The target was a bacterial 3-oxoacyl-[acyl-carrier protein] reductase, an enzyme of fatty acid synthesis. Its site combined a helical, aromatic-rich surface with neighbouring loops and strands, and the binder was a nanobody. All structures and effects on binding were computed, and none has been tested experimentally.

Target sequence: MRQQKRGKIVSLSSIAGRRSAPFMGIYGVAKAGIEMMTKVMAQELAPFNIQVNAVAPCMVRTKFSEPFWSNAEFYDQIVKAIPIGRIAEPADVAWPVLFLCSEASDFMTGQTMMVDGGSSAI

Starting nanobody: QVQLQESGGGLVQAGGSLRLSCAASGNIFFDDDMGWYRQAPGKEREFVAGIIDGLPLHADSVKGRFTISRDNAKNTVYLQMNSLKPEDTAVYYCAADDEEEGKIYWGQGTQVTVSS

A model of the two together, with the target as the first chain:
Amino acid sequence: MRQQKRGKIVSLSSIAGRRSAPFMGIYGVAKAGIEMMTKVMAQELAPFNIQVNAVAPCMVRTKFSEPFWSNAEFYDQIVKAIPIGRIAEPADVAWPVLFLCSEASDFMTGQTMMVDGGSSAI
Amino acid sequence: QVQLQESGGGLVQAGGSLRLSCAASGNIFFDDDMGWYRQAPGKEREFVAGIIDGLPLHADSVKGRFTISRDNAKNTVYLQMNSLKPEDTAVYYCAADDEEEGKIYWGQGTQVTVSS
């Protein structure tokens, strides 16, 4: 009996789980919990050839977030914390997710991939 | 599939307060972003307040009077509405972001009426 590759679990987290911010309180703790859960699930599911990873983006430019990125004062404050100098586009997140869902990531499990324009590095 | 249930609307005199609640049900995820919009008769639906990645934002027209908050344990977002004015009269809609499909989920709406 030969076990083929059988699963990829990819979740979305946020950089809030990696950085404590004054106004992110309980929300930031919940996101940190997702990162730890990713590690635990990766260990438990590895025997079943299931990889478990997360992607942690900064704010993404979407219709839902439009009130936020269209507010010039708020946007300027947000991007000051992003070395690349802009918020993420949907495609900036979609490609890492696709990679983590593919065979190309078979040796990756338990990891959180930061797709945040460098904001968590400073 | 997320379902949104608003509550807490009603009739209130100018200067009064109301607290709206929106409970999300279905697949529960800690990272669902949520917000409030409103629509007065004959007007376009407009943003009131939202929380994205734990960061609150309020529209200028309600800043200082309305406060959005979230209870992650109950997957519920609240809108505390103080110093209400007749121009706040509208149907208030809860909104949630569907990050995977790029859609906005809407509640059924709750009527808020502020009498002069």

Residues are numbered sequentially along each chain, without an antibody numbering scheme. Every swap was made in the binder, and each round was built on and compared with the reference, the best design up to that point.

Round 1 introduced G50M/L57V in CDR2. Gly50 had grazed the target's Phe68, while Leu57 lay against its Pro67, Phe68 and Phe74. Predicted affinity fell sharply, and no reliable pose emerged. Methionine may have crowded a tight space, or valine may have been too short to reach the aromatic rings.

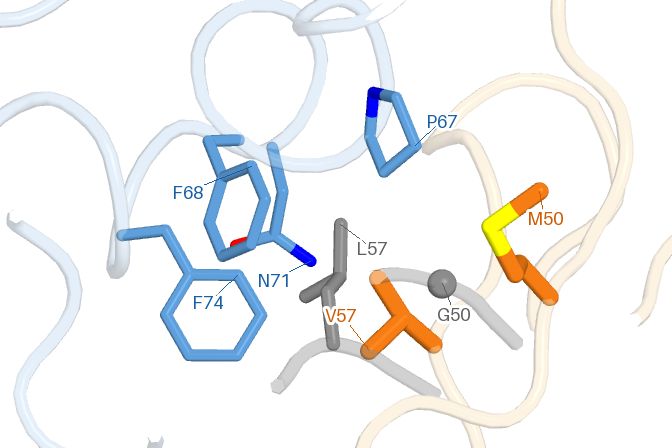
G50M/L57V near target Pro67, Phe68 and Phe74, with old side chains in gray, new ones in orange and target residues in blue. Throughout, dashed lines are the polar contacts of just the one model drawn; the text goes by what most predictions agree on, which may be fewer bonds.

In round 2, D33S/D53G replaced CDR1 Asp33, which rested on the target's Phe64, and CDR2 Asp53, which lightly touched its Ser14, Met24, Tyr27, Cys58 and Met59. The variant scored far below the reference and could not be placed with confidence. Lost packing or a more flexible CDR2 might have been responsible.

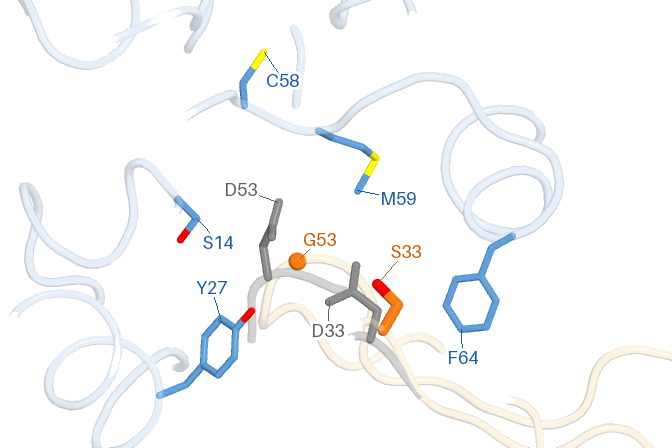
D33S/D53G laid onto the reference pose, beside target Ser14, Cys58, Met59 and Phe64.

Round 3 tested A95W/I104Y in CDR3, where Ala95 skimmed the target's Phe64 and Ile104 packed against its Lys63 and Phe64. The modelled interaction became much weaker, with no dependable pose. The space around Phe64 was possibly too narrow for one or both rings.

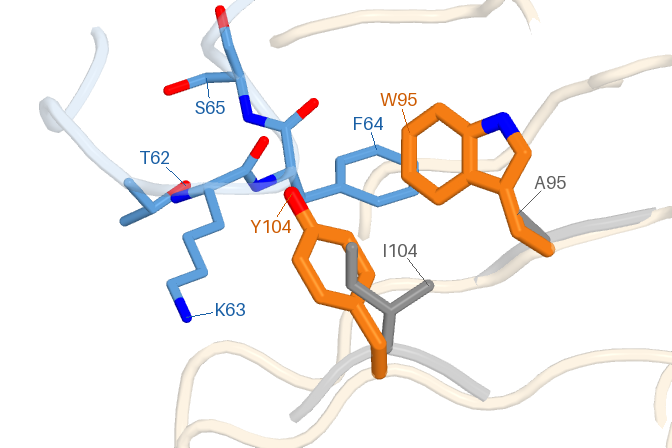
A95W/I104Y laid onto the reference pose, beside target Lys63 and Phe64.

Round 4 combined L55F/D97S. CDR2 Leu55 had contacted the target's Phe23 and Phe74, and CDR3 Asp97 its Phe64. Predicted affinity decreased greatly. The binding mode was left uncertain, so the contacts could not show which swap was responsible.

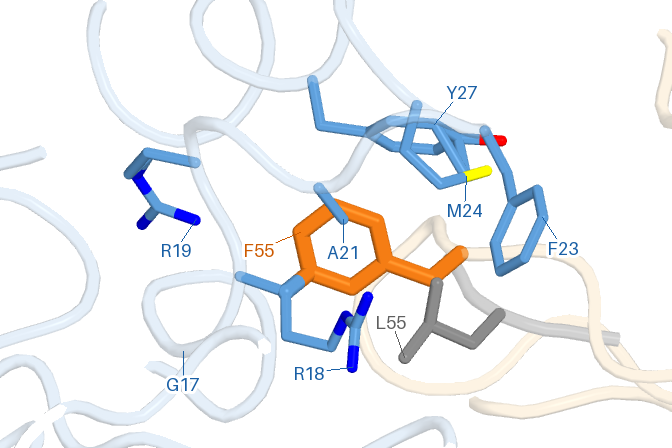
L55F near target Arg19, Phe23, Met24 and Tyr27.

Round 5 made I52A/E99I. CDR2 Ile52 had packed against the target's Met59, Phe64, Ser65 and Phe68, whereas CDR3 Glu99 only brushed its Leu12. Predicted affinity rose, and the pair entered the reference. In a shifted pose, Ala52 kept only Phe68, and Ile99 settled on the target's Leu12, Val60 and Thr62. Binder Asp53 gained packing on Met59, Ala95 on Phe64, and Asp97 a hydrogen bond to Thr62, while binder Asp31 lost its packing on target Lys31. Isoleucine probably suited the nonpolar patch better than a carboxylate, and alanine may have let CDR2 reseat, though the effects were not separated.

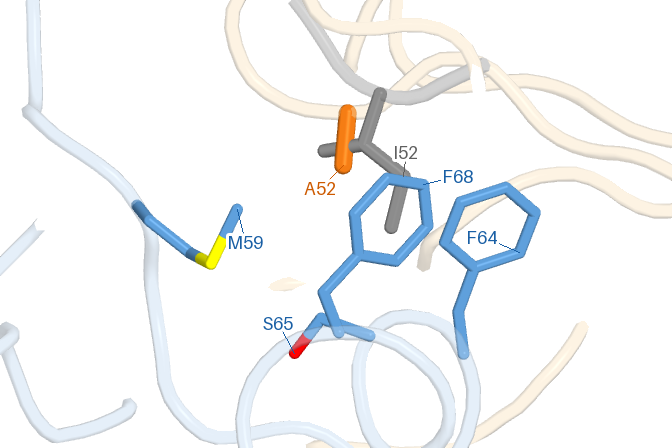
I52A with target Met59, Phe64, Ser65 and Phe68.

For round 6, the swaps were F29L/L55I. CDR1 Phe29 had lain on the target's Val10, and Leu55 on its Phe74. Predicted affinity was essentially unchanged, and the reference stayed. Leu29 merely grazed target Val10, Ser11 and Leu12, while Ile55 met Phe23, Met24 and Phe74. A loss at one position may have offset a gain at the other.

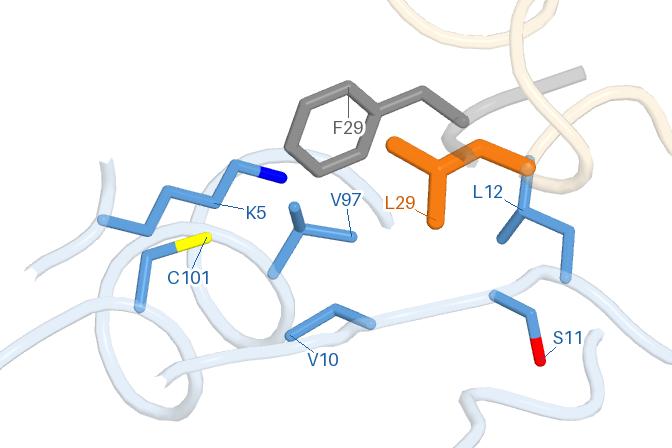
F29L beside target Val10, Ser11 and Leu12.

Round 7 tested D97Y alone. Asp97 had hydrogen-bonded to the target's Thr62 and packed against Thr62 and Phe64. The modelled interaction weakened drastically, leaving no credible pose. A short polar side chain seemed to fit here, and tyrosine probably both crowded the site and broke the bond. The loss of this aspartate might also have accounted for round 4.

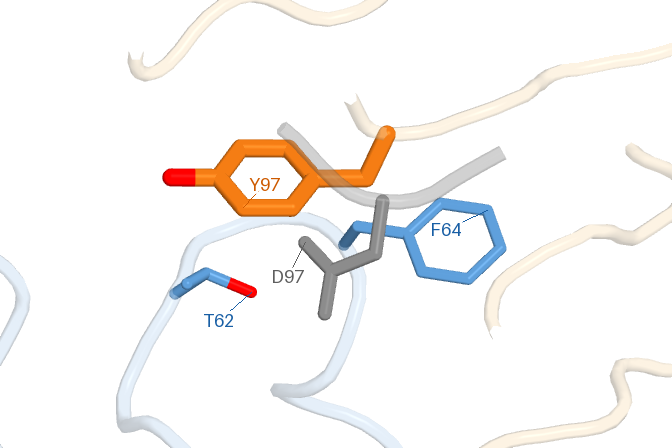
D97Y next to target Thr62 and Phe64.

In round 8, I104L altered the residue lying on the target's Lys63 and Phe64. This variant scored below the reference. Leucine kept both partners, but the pose moved, costing binder Ala95 its packing on Phe64 and binder Gly102 its backbone hydrogen bond with Lys63. Since the side chains are isomers, isoleucine's β-branched shape probably helped hold CDR3 in position.

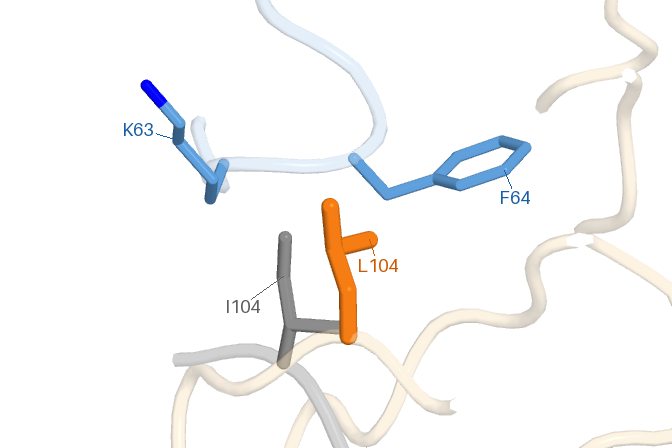
I104L against target Lys63 and Phe64.

Round 9 introduced L55W, where leucine had packed on the target's Phe74. Predicted affinity increased, and the swap was carried forward. Trp55 retained Phe74 and also reached target Ile78. The broad indole probably covered more of this hydrophobic helical surface than leucine or isoleucine could.

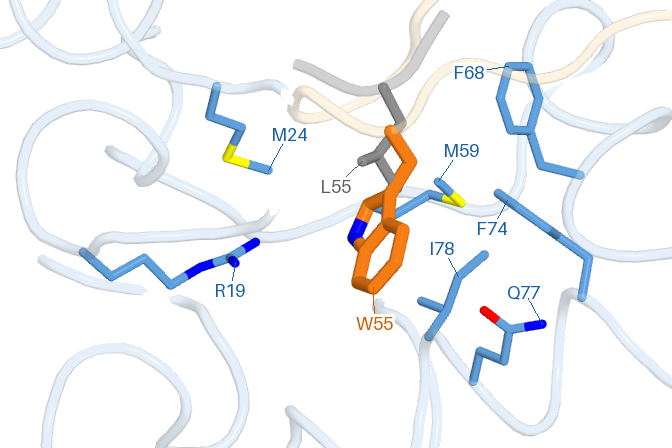
L55W among target Met59, Phe68, Phe74, Gln77 and Ile78.

Round 10 paired F30N/A52I. CDR1 Phe30 had packed on the target's Lys31 and Ile34 and made a backbone hydrogen bond with Lys31, while Ala52 touched its Phe68. Predicted affinity fell. Asn30 scarcely reached Lys31. Ile52 recovered its original partners, but binder Asp53 lost its packing on target Cys58 and Met59 and its bond to the Met59 backbone. The bulkier residue 52 may have displaced its neighbour, although losing Phe30 could have mattered too.

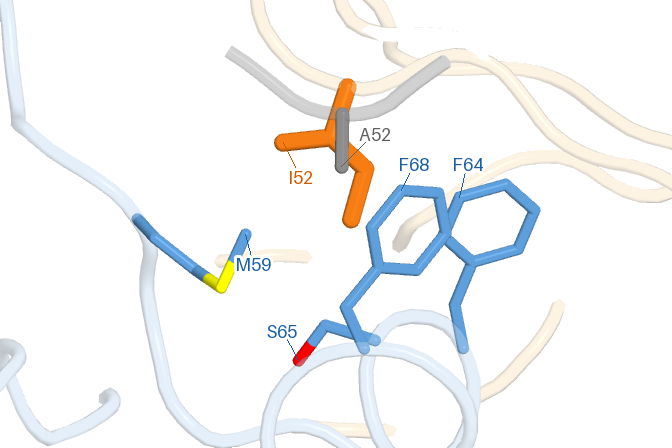
A52I with target Met59, Phe64, Ser65 and Phe68.

Round 11 brought in P56I/E100L. CDR2 Pro56 had rested on the target's Phe23, and CDR3 Glu100 had no persistent partner. The modelled interaction grew stronger, making this variant the reference. Leu100 packed on the target's Val93 and Ala94, whereas Ile56 only skimmed Phe68 and Phe74. The pose shifted, and binder Trp55 added Met59, Phe68 and Gln77. Leucine plausibly buried a nonpolar patch unsuited to glutamate, and removing proline may have freed Trp55 to seat more fully, but neither swap was tested alone.

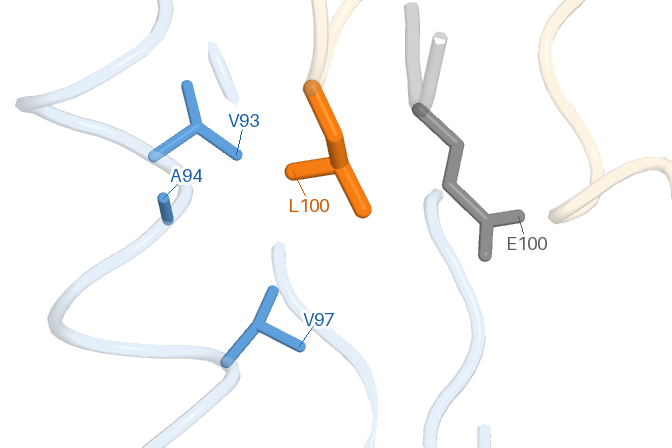
E100L near target Val93, Ala94 and Val97.

In round 12, I99Y/I104T replaced Ile99, which lay on the target's Leu12, Val60 and Thr62, and Ile104, which lay on its Lys63 and Phe64. Predicted affinity decreased. In an altered pose, Tyr99 contacted target Leu12, Pro57, Val60 and Val93, and binder Leu100 gained Val97. Thr104, however, hardly met Phe64, and the backbone bond between binder Gly102 and Lys63 disappeared. Threonine, though β-branched, may have been too small and polar to stand in for isoleucine.

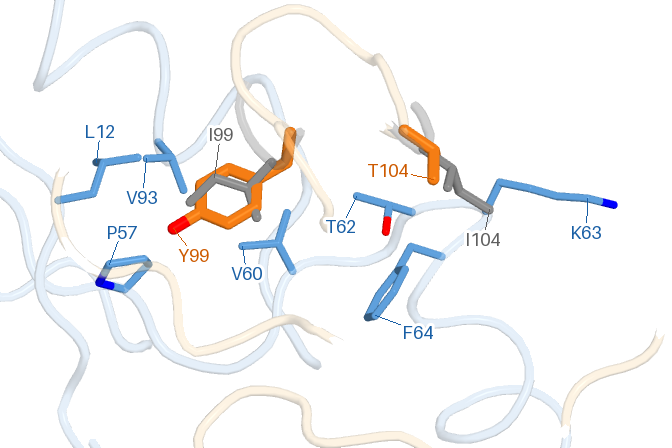
I99Y/I104T with target Leu12, Val60, Lys63, Phe64 and Val93.

Round 13 examined D31I/D53A. CDR1 Asp31 had grazed the target's Leu12, while Asp53 hydrogen-bonded to its Ser14 and the Met59 backbone and packed on Cys58 and Met59. The variant scored about level with the reference, which was retained. Ile31 found no stable partner, and Ala53 kept only Met59. As the pose moved, binder Asp32 took up a bond to Ser14, Leu100 traded Val93 for Val97, and Gly102 lost its bond with Lys63. These exchanges may have roughly cancelled.

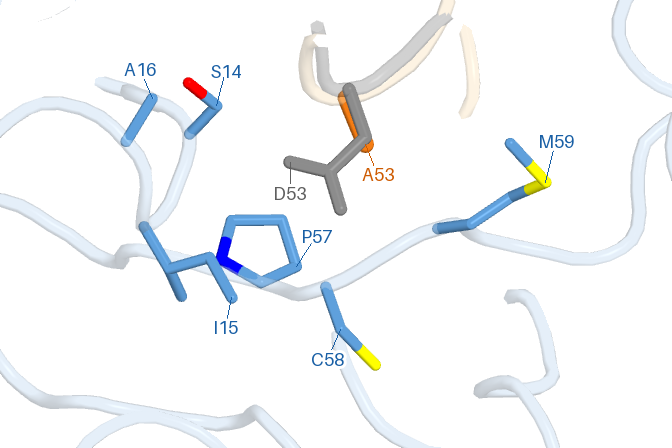
D53A near target Ser14, Cys58 and Met59.

Round 14 applied F30R/G102D. Phe30 had by then come to pack on the target's Leu12, and Gly102 shared a backbone hydrogen bond with its Lys63. Predicted affinity held steady, and neither swap was kept. Arg30 still lay on Leu12, presumably through its aliphatic stem. Asp102 bonded to the Lys63 backbone and packed on target Thr62 and Pro90. Binder Leu100 gained Val97, but Ile99 lost Leu12 and Thr62, perhaps offsetting the additions.

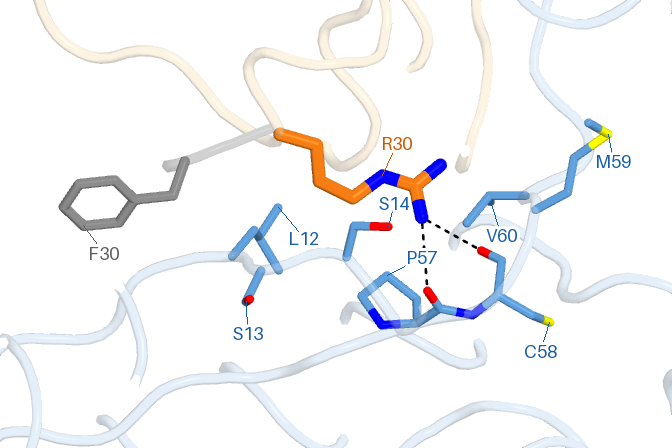
F30R beside target Leu12, Ser13 and Ser14.

In round 15, F30N/L100R replaced the residues that packed on the target's Leu12 and on its Val93 and Ala94, respectively. The modelled interaction became weaker. Both new side chains merely brushed Leu12. Asparagine was probably too short to cover it, and charged arginine a poor match for the nonpolar helix, so either could have contributed.

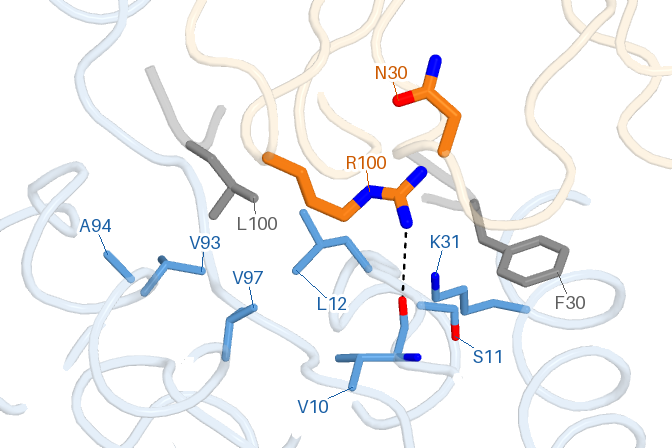
F30N/L100R near target Leu12, Lys31, Val93 and Ala94.

Round 16 tried G50R/L100F, with Gly50 lightly touching the target's Phe68 and Leu100 resting on its Val93 and Ala94. Predicted affinity fell steeply, and no trustworthy pose was obtained. Phenylalanine preserved the hydrophobic character of position 100, making crowding by Arg50 the likelier cause, though the ring might also have fitted poorly.

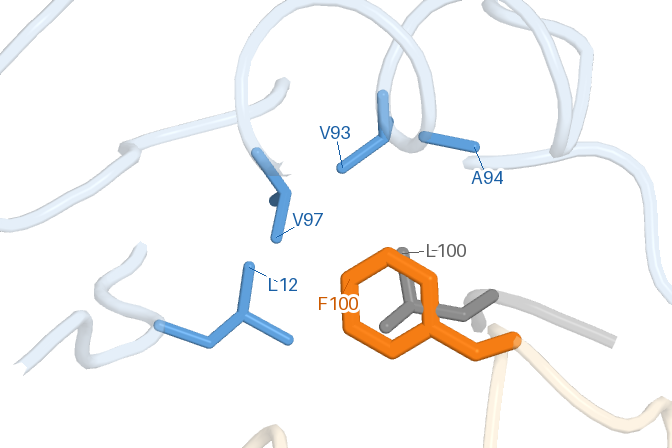
L100F with target Leu12, Val93, Ala94 and Val97.

Round 17 joined G50V/A95Y, at the glycine bordering the target's Phe68 and the alanine packed on its Phe64. The variant scored far below the reference, without a well-defined pose. Every enlargement at either position had now given this result, suggesting little spare room, although each came with a second swap.

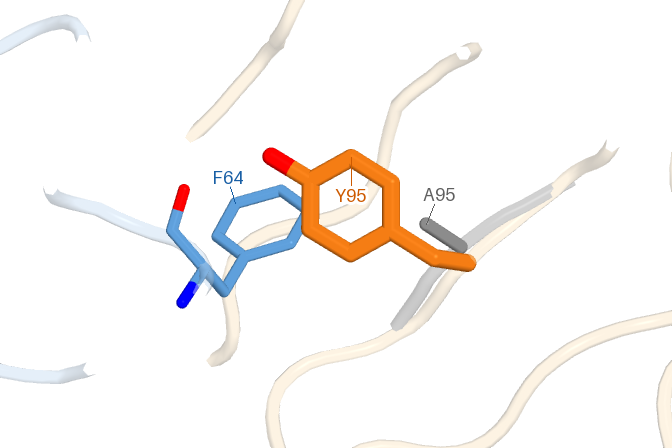
A95Y laid onto the reference pose, next to target Phe64.

Round 18 made D53W/L100S. Asp53 had engaged the target's Ser14, Cys58 and Met59, and Leu100 its Val93 and Ala94. Predicted affinity decreased. Trp53 bonded to the backbone of target Pro57 and Cys58 and packed on Cys58, Met59 and Val60, but Ser100 made no lasting contact. The pose shifted, separating binder Trp55 from Met59 and Ile99 from Thr62. Uncovering the Val93 patch, or displacement by the new indole, could explain the decline.

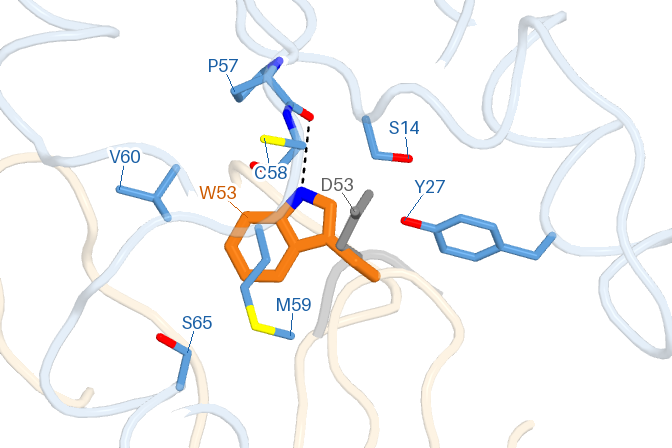
D53W among target Ser14, Pro57, Cys58, Met59 and Val60.

Round 19 isolated D53A, at the aspartate that bonded to the target's Ser14 and Met59 backbone and packed on Cys58 and Met59. The modelled interaction was about as strong as before, and the reference stood. Ala53 retained only its packing on Met59. Binder Ala52 gained Phe64, and Ile99 exchanged Thr62 for Val93. The aspartate's hydrogen bonds apparently added little overall, perhaps because burying a carboxylate carries its own cost.

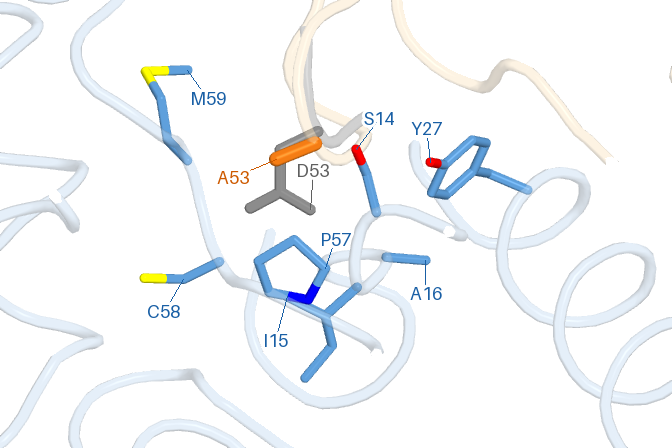
D53A beside target Ser14, Pro57, Cys58 and Met59.

The best design was the variant from round 11, carrying I52A/L55W/P56I/E99I/E100L. Its predicted affinity rose far above that of the starting nanobody, and its interface was modelled with moderate confidence.

Final nanobody: QVQLQESGGGLVQAGGSLRLSCAASGNIFFDDDMGWYRQAPGKEREFVAGIADGWILHADSVKGRFTISRDNAKNTVYLQMNSLKPEDTAVYYCAADDILEGKIYWGQGTQVTVSS

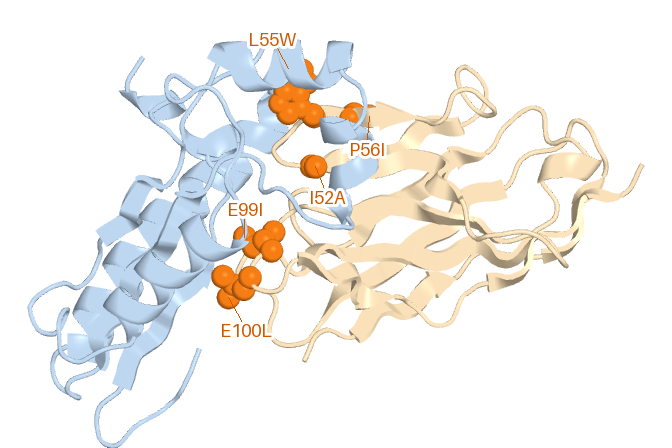
The final complex, with the target in pale blue, the binder in pale orange and side chains that differ from the start as orange spheres.

For this target, the predictions favored hydrophobic coverage around a closely fitted centre. In CDR2, they favored tryptophan at 55 against the target's Phe68, Phe74 and Ile78, supported by a small residue at 52 and leucine at 57. In CDR3, the preferred designs had aliphatic side chains at 99, on target Leu12 and Val60, and at 100, on Val93 and Ala94. Binder Asp97 bonded to target Thr62 and Ile104 lying on Lys63 and Phe64 were best left intact, as even leucine at 104 lowered predicted affinity. Position 53 accepted alanine in place of aspartate, and position 30 appeared to need a side chain large enough to reach target Leu12. The predictions disfavored tyrosine at 97 and, on the evidence of paired swaps only, larger residues at 50 and 95, asparagine at 30, and polar or charged residues at 100.